# Nanobody design against a putative addiction module toxin from unclassified Wolbachia

Target sequence: MEPKEYKIKFLESVDKKDLPRIPKKERETIKKAIAERLKTDPANRGEALRYGLKGYRRLKVGKCRVVYQINVIQYLVTVVSIKYRKDVYKKKIKSV

Starting nanobody, numbered sequentially along the chain: DVQLVESGGGLVHPGGSLRLSCAASGRTFDLDAVGWFRQAPGKDREFVAAIVLFIDKTYYADSVQGRFTISRDNDKNSVYLQMNSLKPEDTAVYYCAAVEEVDDLSVAGEYDYWGRGTQVTVSS

Modelled complex:
């Protein structure tokens, strides 16, 4: 059985606000890489988000963090956020 | 990094209103969400409200639903908490918090940046 390919949509705000913050020479490459990774089996590509963000998933693509939503009926992935990660080391400190 | 400064706290009678402001500065473009938490004396910090910046989705604790409204001003890098129909149990220090990658908006430990807080007192 061949995997069904999803159509990839970027929100207008991603095109107007998020992508321009990515270095100009990397924008097309990153956009293509996101589309390629999410076109098949997008429900298993990233991490599911929880309460308040239920129904959204986050994926790392190169230096970017991508938040997307899946419509399994229409075979549509909507990219709602792209954040370009700088070389700054990040760590998550859990509250105990 | 990100710095958060709260303002707008004060003393108000029950049934009154206050509007809290949270001004964000620094590397704010990486933030997923901004939230408000509050802590009453002798109690744990509790979630109040949050806004997800990339989709403008809002989330509220049950105790404030319908009375409080979170909003933002994109041009000023600011988030607001309009607090209406205030009750004595709303008395607390209110903290603005921001997070770059959030999984659970209601969990204080998920938030990376915190303001110093602003006191809200609801008293006769």
């Amino acid at each position: 059985m061949e995997p069904k390919e999803y159509k990839i949509k970027f929100l207008e705000s991603v095109d107007k606000k998020d992508l321009p913050r990515i270095p100009k020479k990397e924008r097309e490459t990153i956009k293509k890489a996101i589309a390629e990774r999410l076109k098949t089996d997008p429900a298993n590509r990233g991490e599911a988000l929880r309460y308040g963000l239920k129904g959204y998933r986050r994926l790392k693509v190169g230096k970017c963090r991508v938040v997307y939503q899946i419509n399994v009926i229409q075979y549509l992935v909507t990219v709602v956020s792209i954040k370009y990660r700088k070389d700054v080391y990040k760590k998550k400190i859990k509250s105990v | 990094d990100v710095q958060l400064v709260e303002s707008g706290g004060g003393l108000v009678h029950p049934g009154g209103s206050l509007r809290l402001s949270c001004a964000a500065s620094g590397r704010t473009f990486d933030l997923d969400a901004v939230g408000w938490f509050r802590q009453a004396p002798g109690k744990d910090r509790e979630f109040v409200a949050a806004i997800v910046l990339f989709i403008d989705k809002t989330y509220y604790a049950d105790s404030v639903q319908g009375r409080f409204t979170i909003s933002r001003d994109n041009d000023k890098n600011s988030v607001y908490l309009q607090m209406n129909s205030l009750k004595p149990e709303d008395t607390a220090v209110y903290y603005c918090a921001a997070v770059e990658e959030v999984d659970d908006l209601s969990v204080a430990g998920e938030y990376d940046y915190w303001g110093r807080g602003t006191q809200v007192t609801v008293s006769s």

All structures and binding outcomes described here were computed predictions, and none was measured experimentally.

## The target's basic residues and strand surface

The first variant changed D to G at position 32 in CDR1, a step backward in predicted binding from the starting design, which remained the reference. Binder D32 had formed salt bridges with target R58 and K83. The glycine variant could not be placed reliably, but removing an acid beside these basic residues was a plausible cause.

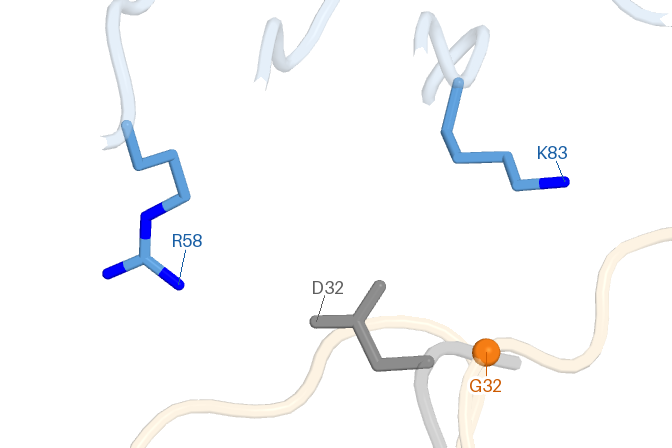
D to G at position 32 near target R58 and K83, with the old side chain gray, the new residue orange and target residues blue. Each close-up shows one of several predicted models, with close polar atoms joined by dashes; the text goes by what most predictions agree on, which may be fewer bonds.

Together, K to R at position 57 in CDR2 and D to F at position 103 in CDR3 favored predicted binding, and both entered the reference. Binder residue 57 only grazed the target in either form. Binder residue 103 kept its backbone hydrogen bond with target R50 and exchanged a salt bridge to R58 for packing against E47 and L49. The aromatic ring may have repaid the lost charge pair, although neither mutation was tested alone.

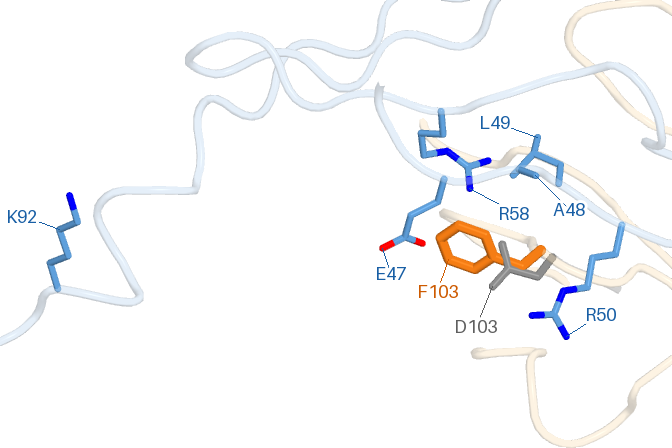
D to F at position 103, with target E47, L49, R50 and R58.

F to L at position 54 in CDR2 appeared to leave predicted affinity far lower. Binder F54 had rested on target strand residues V67, V80 and S81, and no dependable pose emerged with leucine. Since leucine is also hydrophobic, this surface probably needed the breadth of a flat ring.

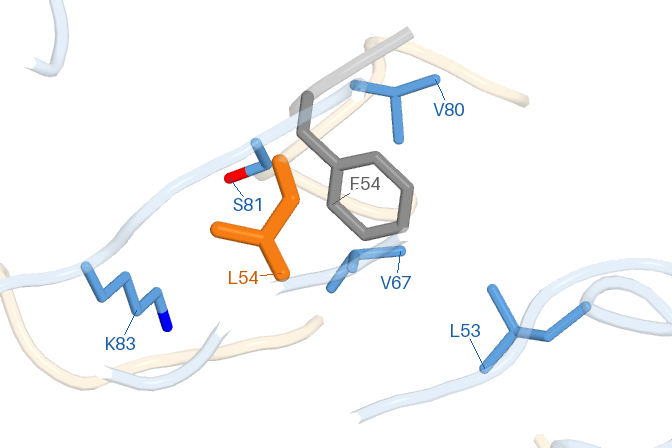
F to L at position 54, with target V67, V80 and S81.

With R to K at position 57 and Y to H at position 59 in CDR2, the binder roughly matched the reference in predicted binding, and neither mutation was kept. The lysine brushed target G52 instead of Y56, while the histidine retained the tyrosine's contact with G52 and added Y51. Elsewhere, binder E101 lost its salt bridge to target R85.

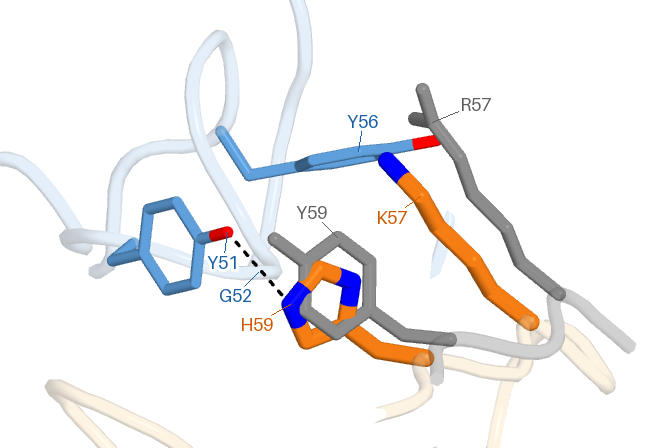
Y to H at position 59 and R to K at position 57, with target Y51, G52 and Y56.

When E to D at position 101 in CDR3 was applied, computed binding went up, and this variant became the reference. The glutamate had paired with target R65 and R85, whereas the aspartate paired with R58 and R65. Target R58 also gained packing from binder F103 and lost its bridge to binder D32. The shorter acid seemed to position the same charge better among these arginines.

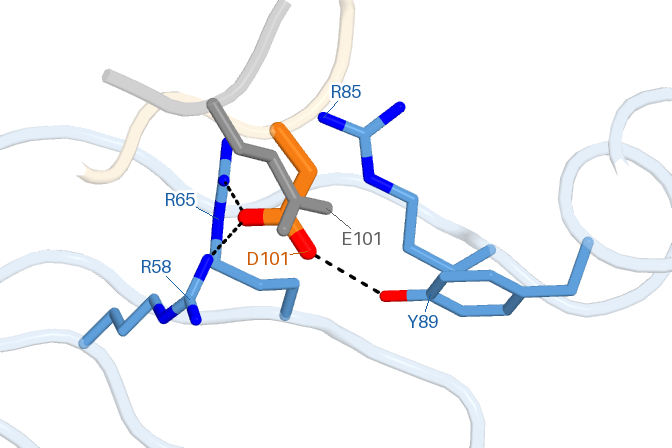
E to D at position 101, with target R58, R65 and R85.

## The target loop around Y51

Following F to S at position 29 in CDR1 and L to G at position 105 in CDR3, the binder was predicted to bind much less tightly. Binder residue 29 still lay against target R21, but residue 105 traded packing on target Y51 and L53 for a backbone hydrogen bond with G52. The pose shifted, and binder D101 and V102 lost their bonds to target R58, suggesting disruption well beyond the mutated sites.

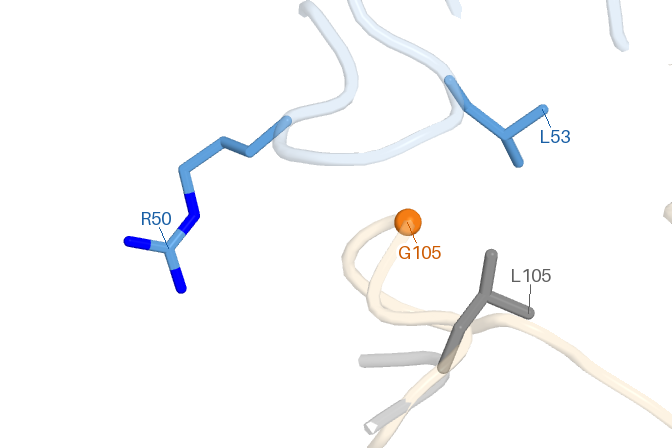
L to G at position 105 near target R50 and L53, with the old binder superimposed on the new pose.

In terms of modelled binding, V to M at position 34 in CDR1 with V to I at position 52 in CDR2 was a setback. Binder residue 34 made no persistent target contact in either form, while the isoleucine pressed against target L53, which the valine had only grazed. These contacts did not explain the loss.

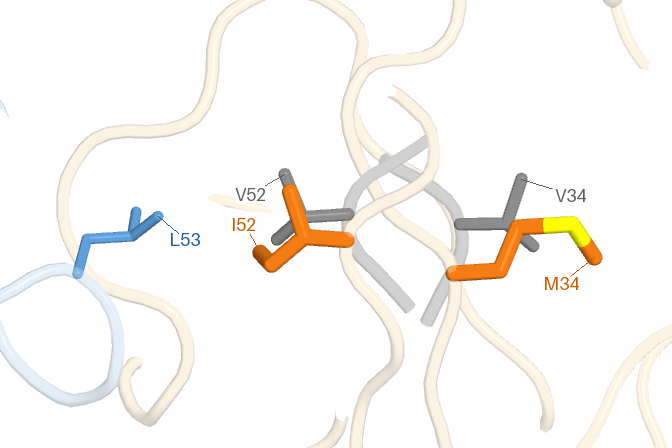
V to I at position 52 and V to M at position 34, with target L53.

R to I at position 57, combined with D to W at position 104 in CDR3, strongly disfavored predicted binding. The isoleucine settled against target Y56, which the arginine had merely brushed, and the tryptophan added target Y51 to the aspartate's contact with R50. Packing therefore increased without benefit. Removing an acid near target R50 may have been costly, but the mutations were not separated.

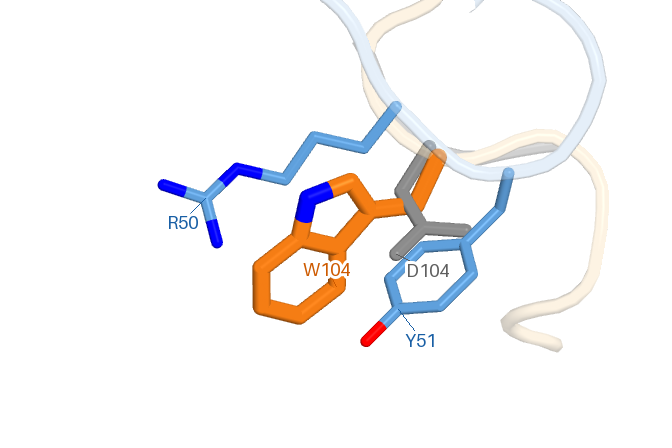
D to W at position 104, with target R50 and Y51.

Y to H at position 59 with D to Y at position 112 in CDR3 seemed to leave computed affinity lower. The histidine contacted target Y51 and G52 instead of G52 and L53. Binder D112 had formed a salt bridge with target K92, whereas its replacement only skimmed K91, K94 and S95. Because the histidine had been tolerated in an earlier pair, the lost bridge was the likelier cause.

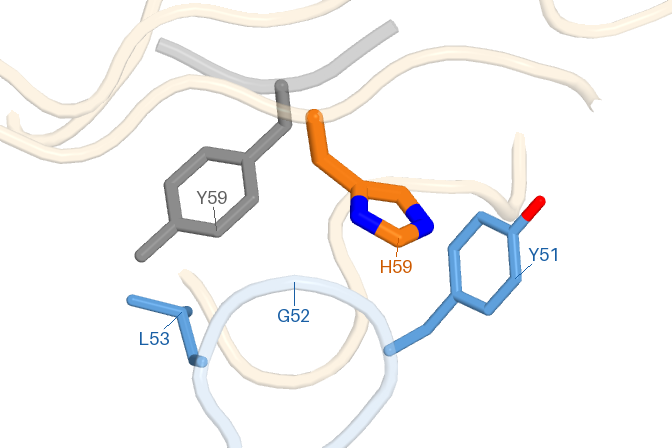
Y to H at position 59, with target Y51, G52 and L53.

With R to L at position 57 and Y to K at position 59 in place, the binder underperformed the reference in the predictions. Binder residue 57 remained marginal to the interface, while residue 59 kept target G52 but lost L53. A flexible, positive lysine may have covered this loop less well than a ring.

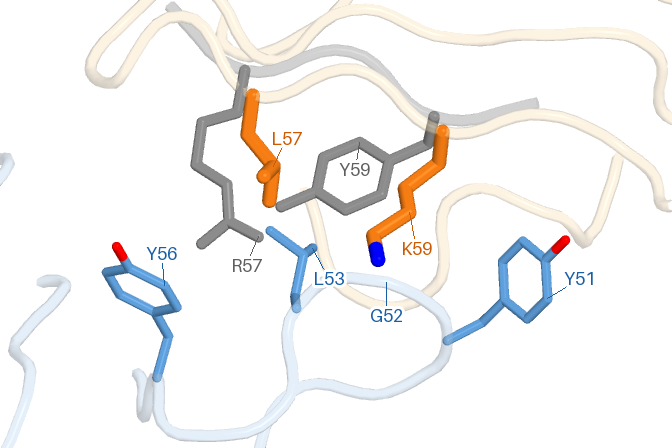
Y to K at position 59 and R to L at position 57, with target G52, L53 and Y56.

When L to G at position 105 was applied alone, predicted binding went down. The leucine's packing on target Y51 and L53 disappeared, and glycine made no lasting contact. Binder D101 and F103 also lost interactions with target R58, suggesting that the leucine helped hold CDR3 in place.

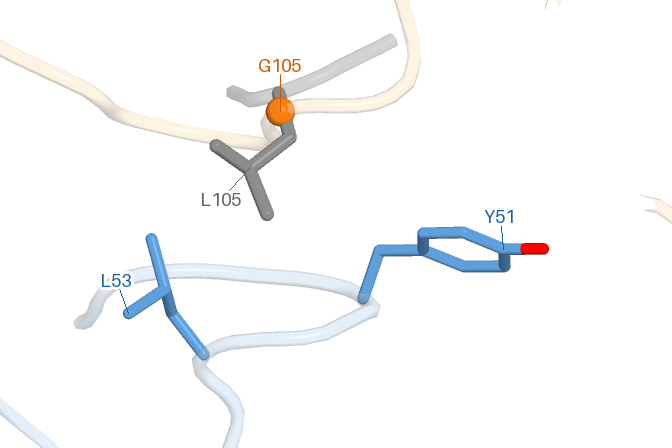
L to G at position 105, with target Y51 and L53.

## Contacts across the three CDRs

Following E to K at position 100 and F to I at position 103, both in CDR3, the binder was expected to bind less tightly. Binder residue 100 gave up its salt bridge and backbone hydrogen bond to target R85, leaving a lysine against that arginine. The isoleucine preserved the contacts with target R50 but not the packing on R58. Either charge repulsion or loss of the ring could have been responsible.

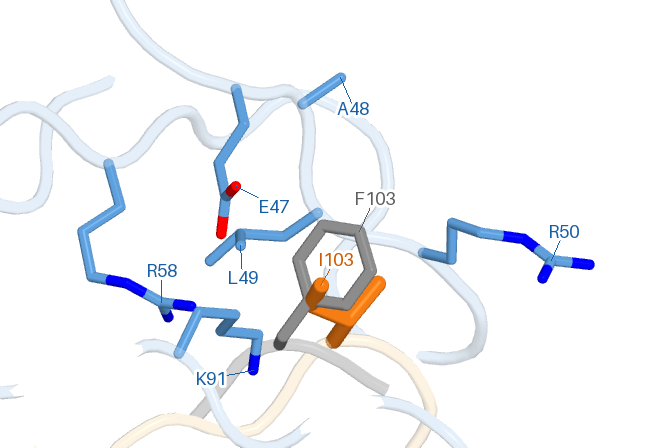
F to I at position 103, with target E47, R50 and R58.

For predicted binding, I to L at position 55 with Y to Q at position 59, both in CDR2, was a step backward. Leucine lay against target Y56 and V80 as isoleucine had, while glutamine replaced the tyrosine's packing on target G52 and L53 with glancing contacts at Y51 and G52. Poorer coverage of the loop was one possible cause, and leucine's different branching another.

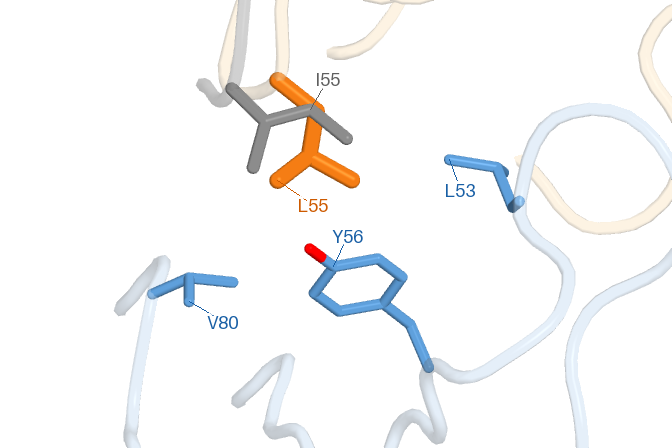
I to L at position 55, with target L53, Y56 and V80.

F to S at position 29 together with A to P at position 108 in CDR3 favored modelled binding, and the pair was carried into the reference. Serine hydrogen-bonded to target R21, where phenylalanine had only packed, and binder D30 gained a salt bridge to the same arginine. Binder L31 lost its backbone bond to target K83. Binder residue 108 had no stable target contact before or after, though proline may have stiffened CDR3. The serine had also appeared in a much poorer variant, so it could not be credited alone.

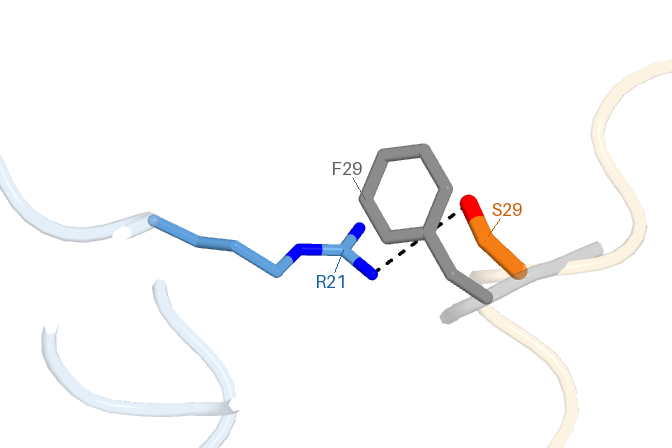
F to S at position 29, with target R21.

T to A at position 58 in CDR2 with D to E at position 101 appeared to leave predicted affinity far lower. Binder residue 58 did not steadily engage the target in either form. Binder D101 had by now formed salt bridges with target R58, R65 and R85, whereas glutamate merely leaned on R65. This agreed with the earlier preference for aspartate, although the alanine may have contributed.

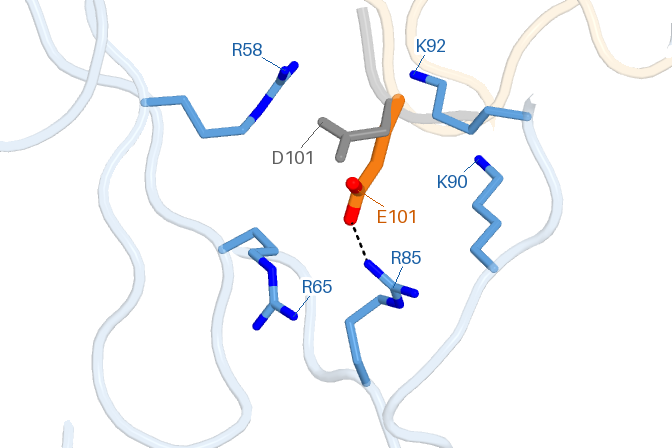
D to E at position 101, with target R58, R65 and R85.

With L to V at position 31 in CDR1 and V to I at position 52, the binder fell far short of the reference in predicted binding. Binder residue 31 lost its faint contact with target K83. The isoleucine again pressed on target L53, while binder Y59 lost its packing there and binder L105 left target Y51. Crowding at binder position 52 would fit both isoleucine variants, but that mutation was never isolated.

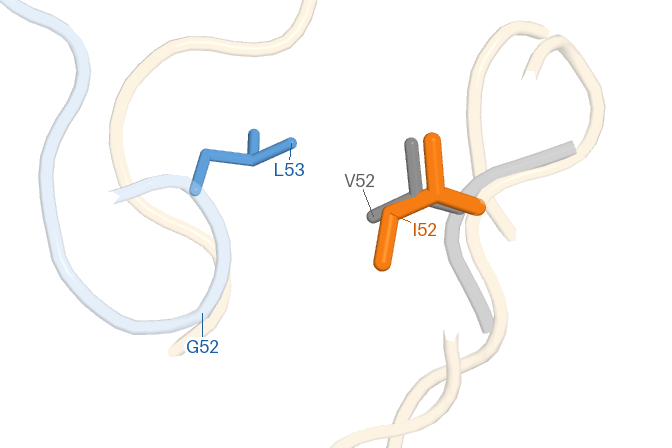
V to I at position 52, with target G52 and L53.

## The interface as a whole

The best design carried F to S at position 29, K to R at position 57, E to D at position 101, D to F at position 103 and A to P at position 108. Its predicted binding was far better than that of the start, and its interface was modelled with moderate confidence.

Final sequence: DVQLVESGGGLVHPGGSLRLSCAASGRTSDLDAVGWFRQAPGKDREFVAAIVLFIDRTYYADSVQGRFTISRDNDKNSVYLQMNSLKPEDTAVYYCAAVEDVFDLSVPGEYDYWGRGTQVTVSS

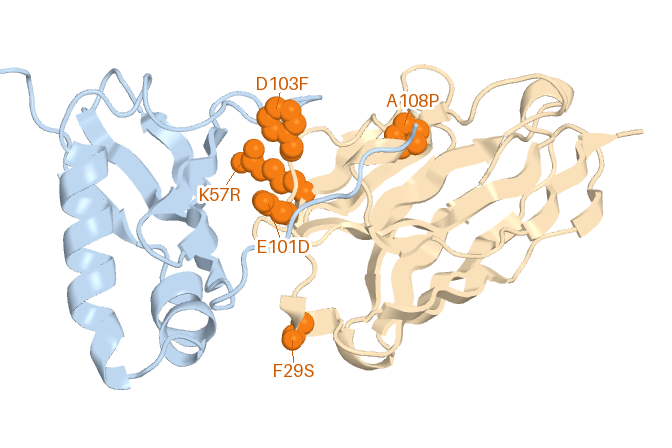
The final complex, with the target pale blue, the binder pale orange and side chains that differ from the start as orange spheres.

The predictions favored a binder that met this basic target with well-placed acids and fitted hydrophobic side chains. Single mutations supported aspartate at binder positions 32 and 101, facing the target's cluster of R58, R65, K83 and R85. They also supported phenylalanine at 54 against the target's strands and leucine at 105 against its Y51 and L53. Paired mutations gave weaker support to aromatic rings at binder positions 59 and 103, acids at 100, 104 and 112, and serine at 29 together with proline at 108.

The predictions argued against removing these acids, lengthening the one at 101, or shrinking the side chains at 54 and 105. Added bulk at binder positions 52 and 104 also seemed best avoided, since it appeared only in variants with poorer predicted binding, despite the extra packing.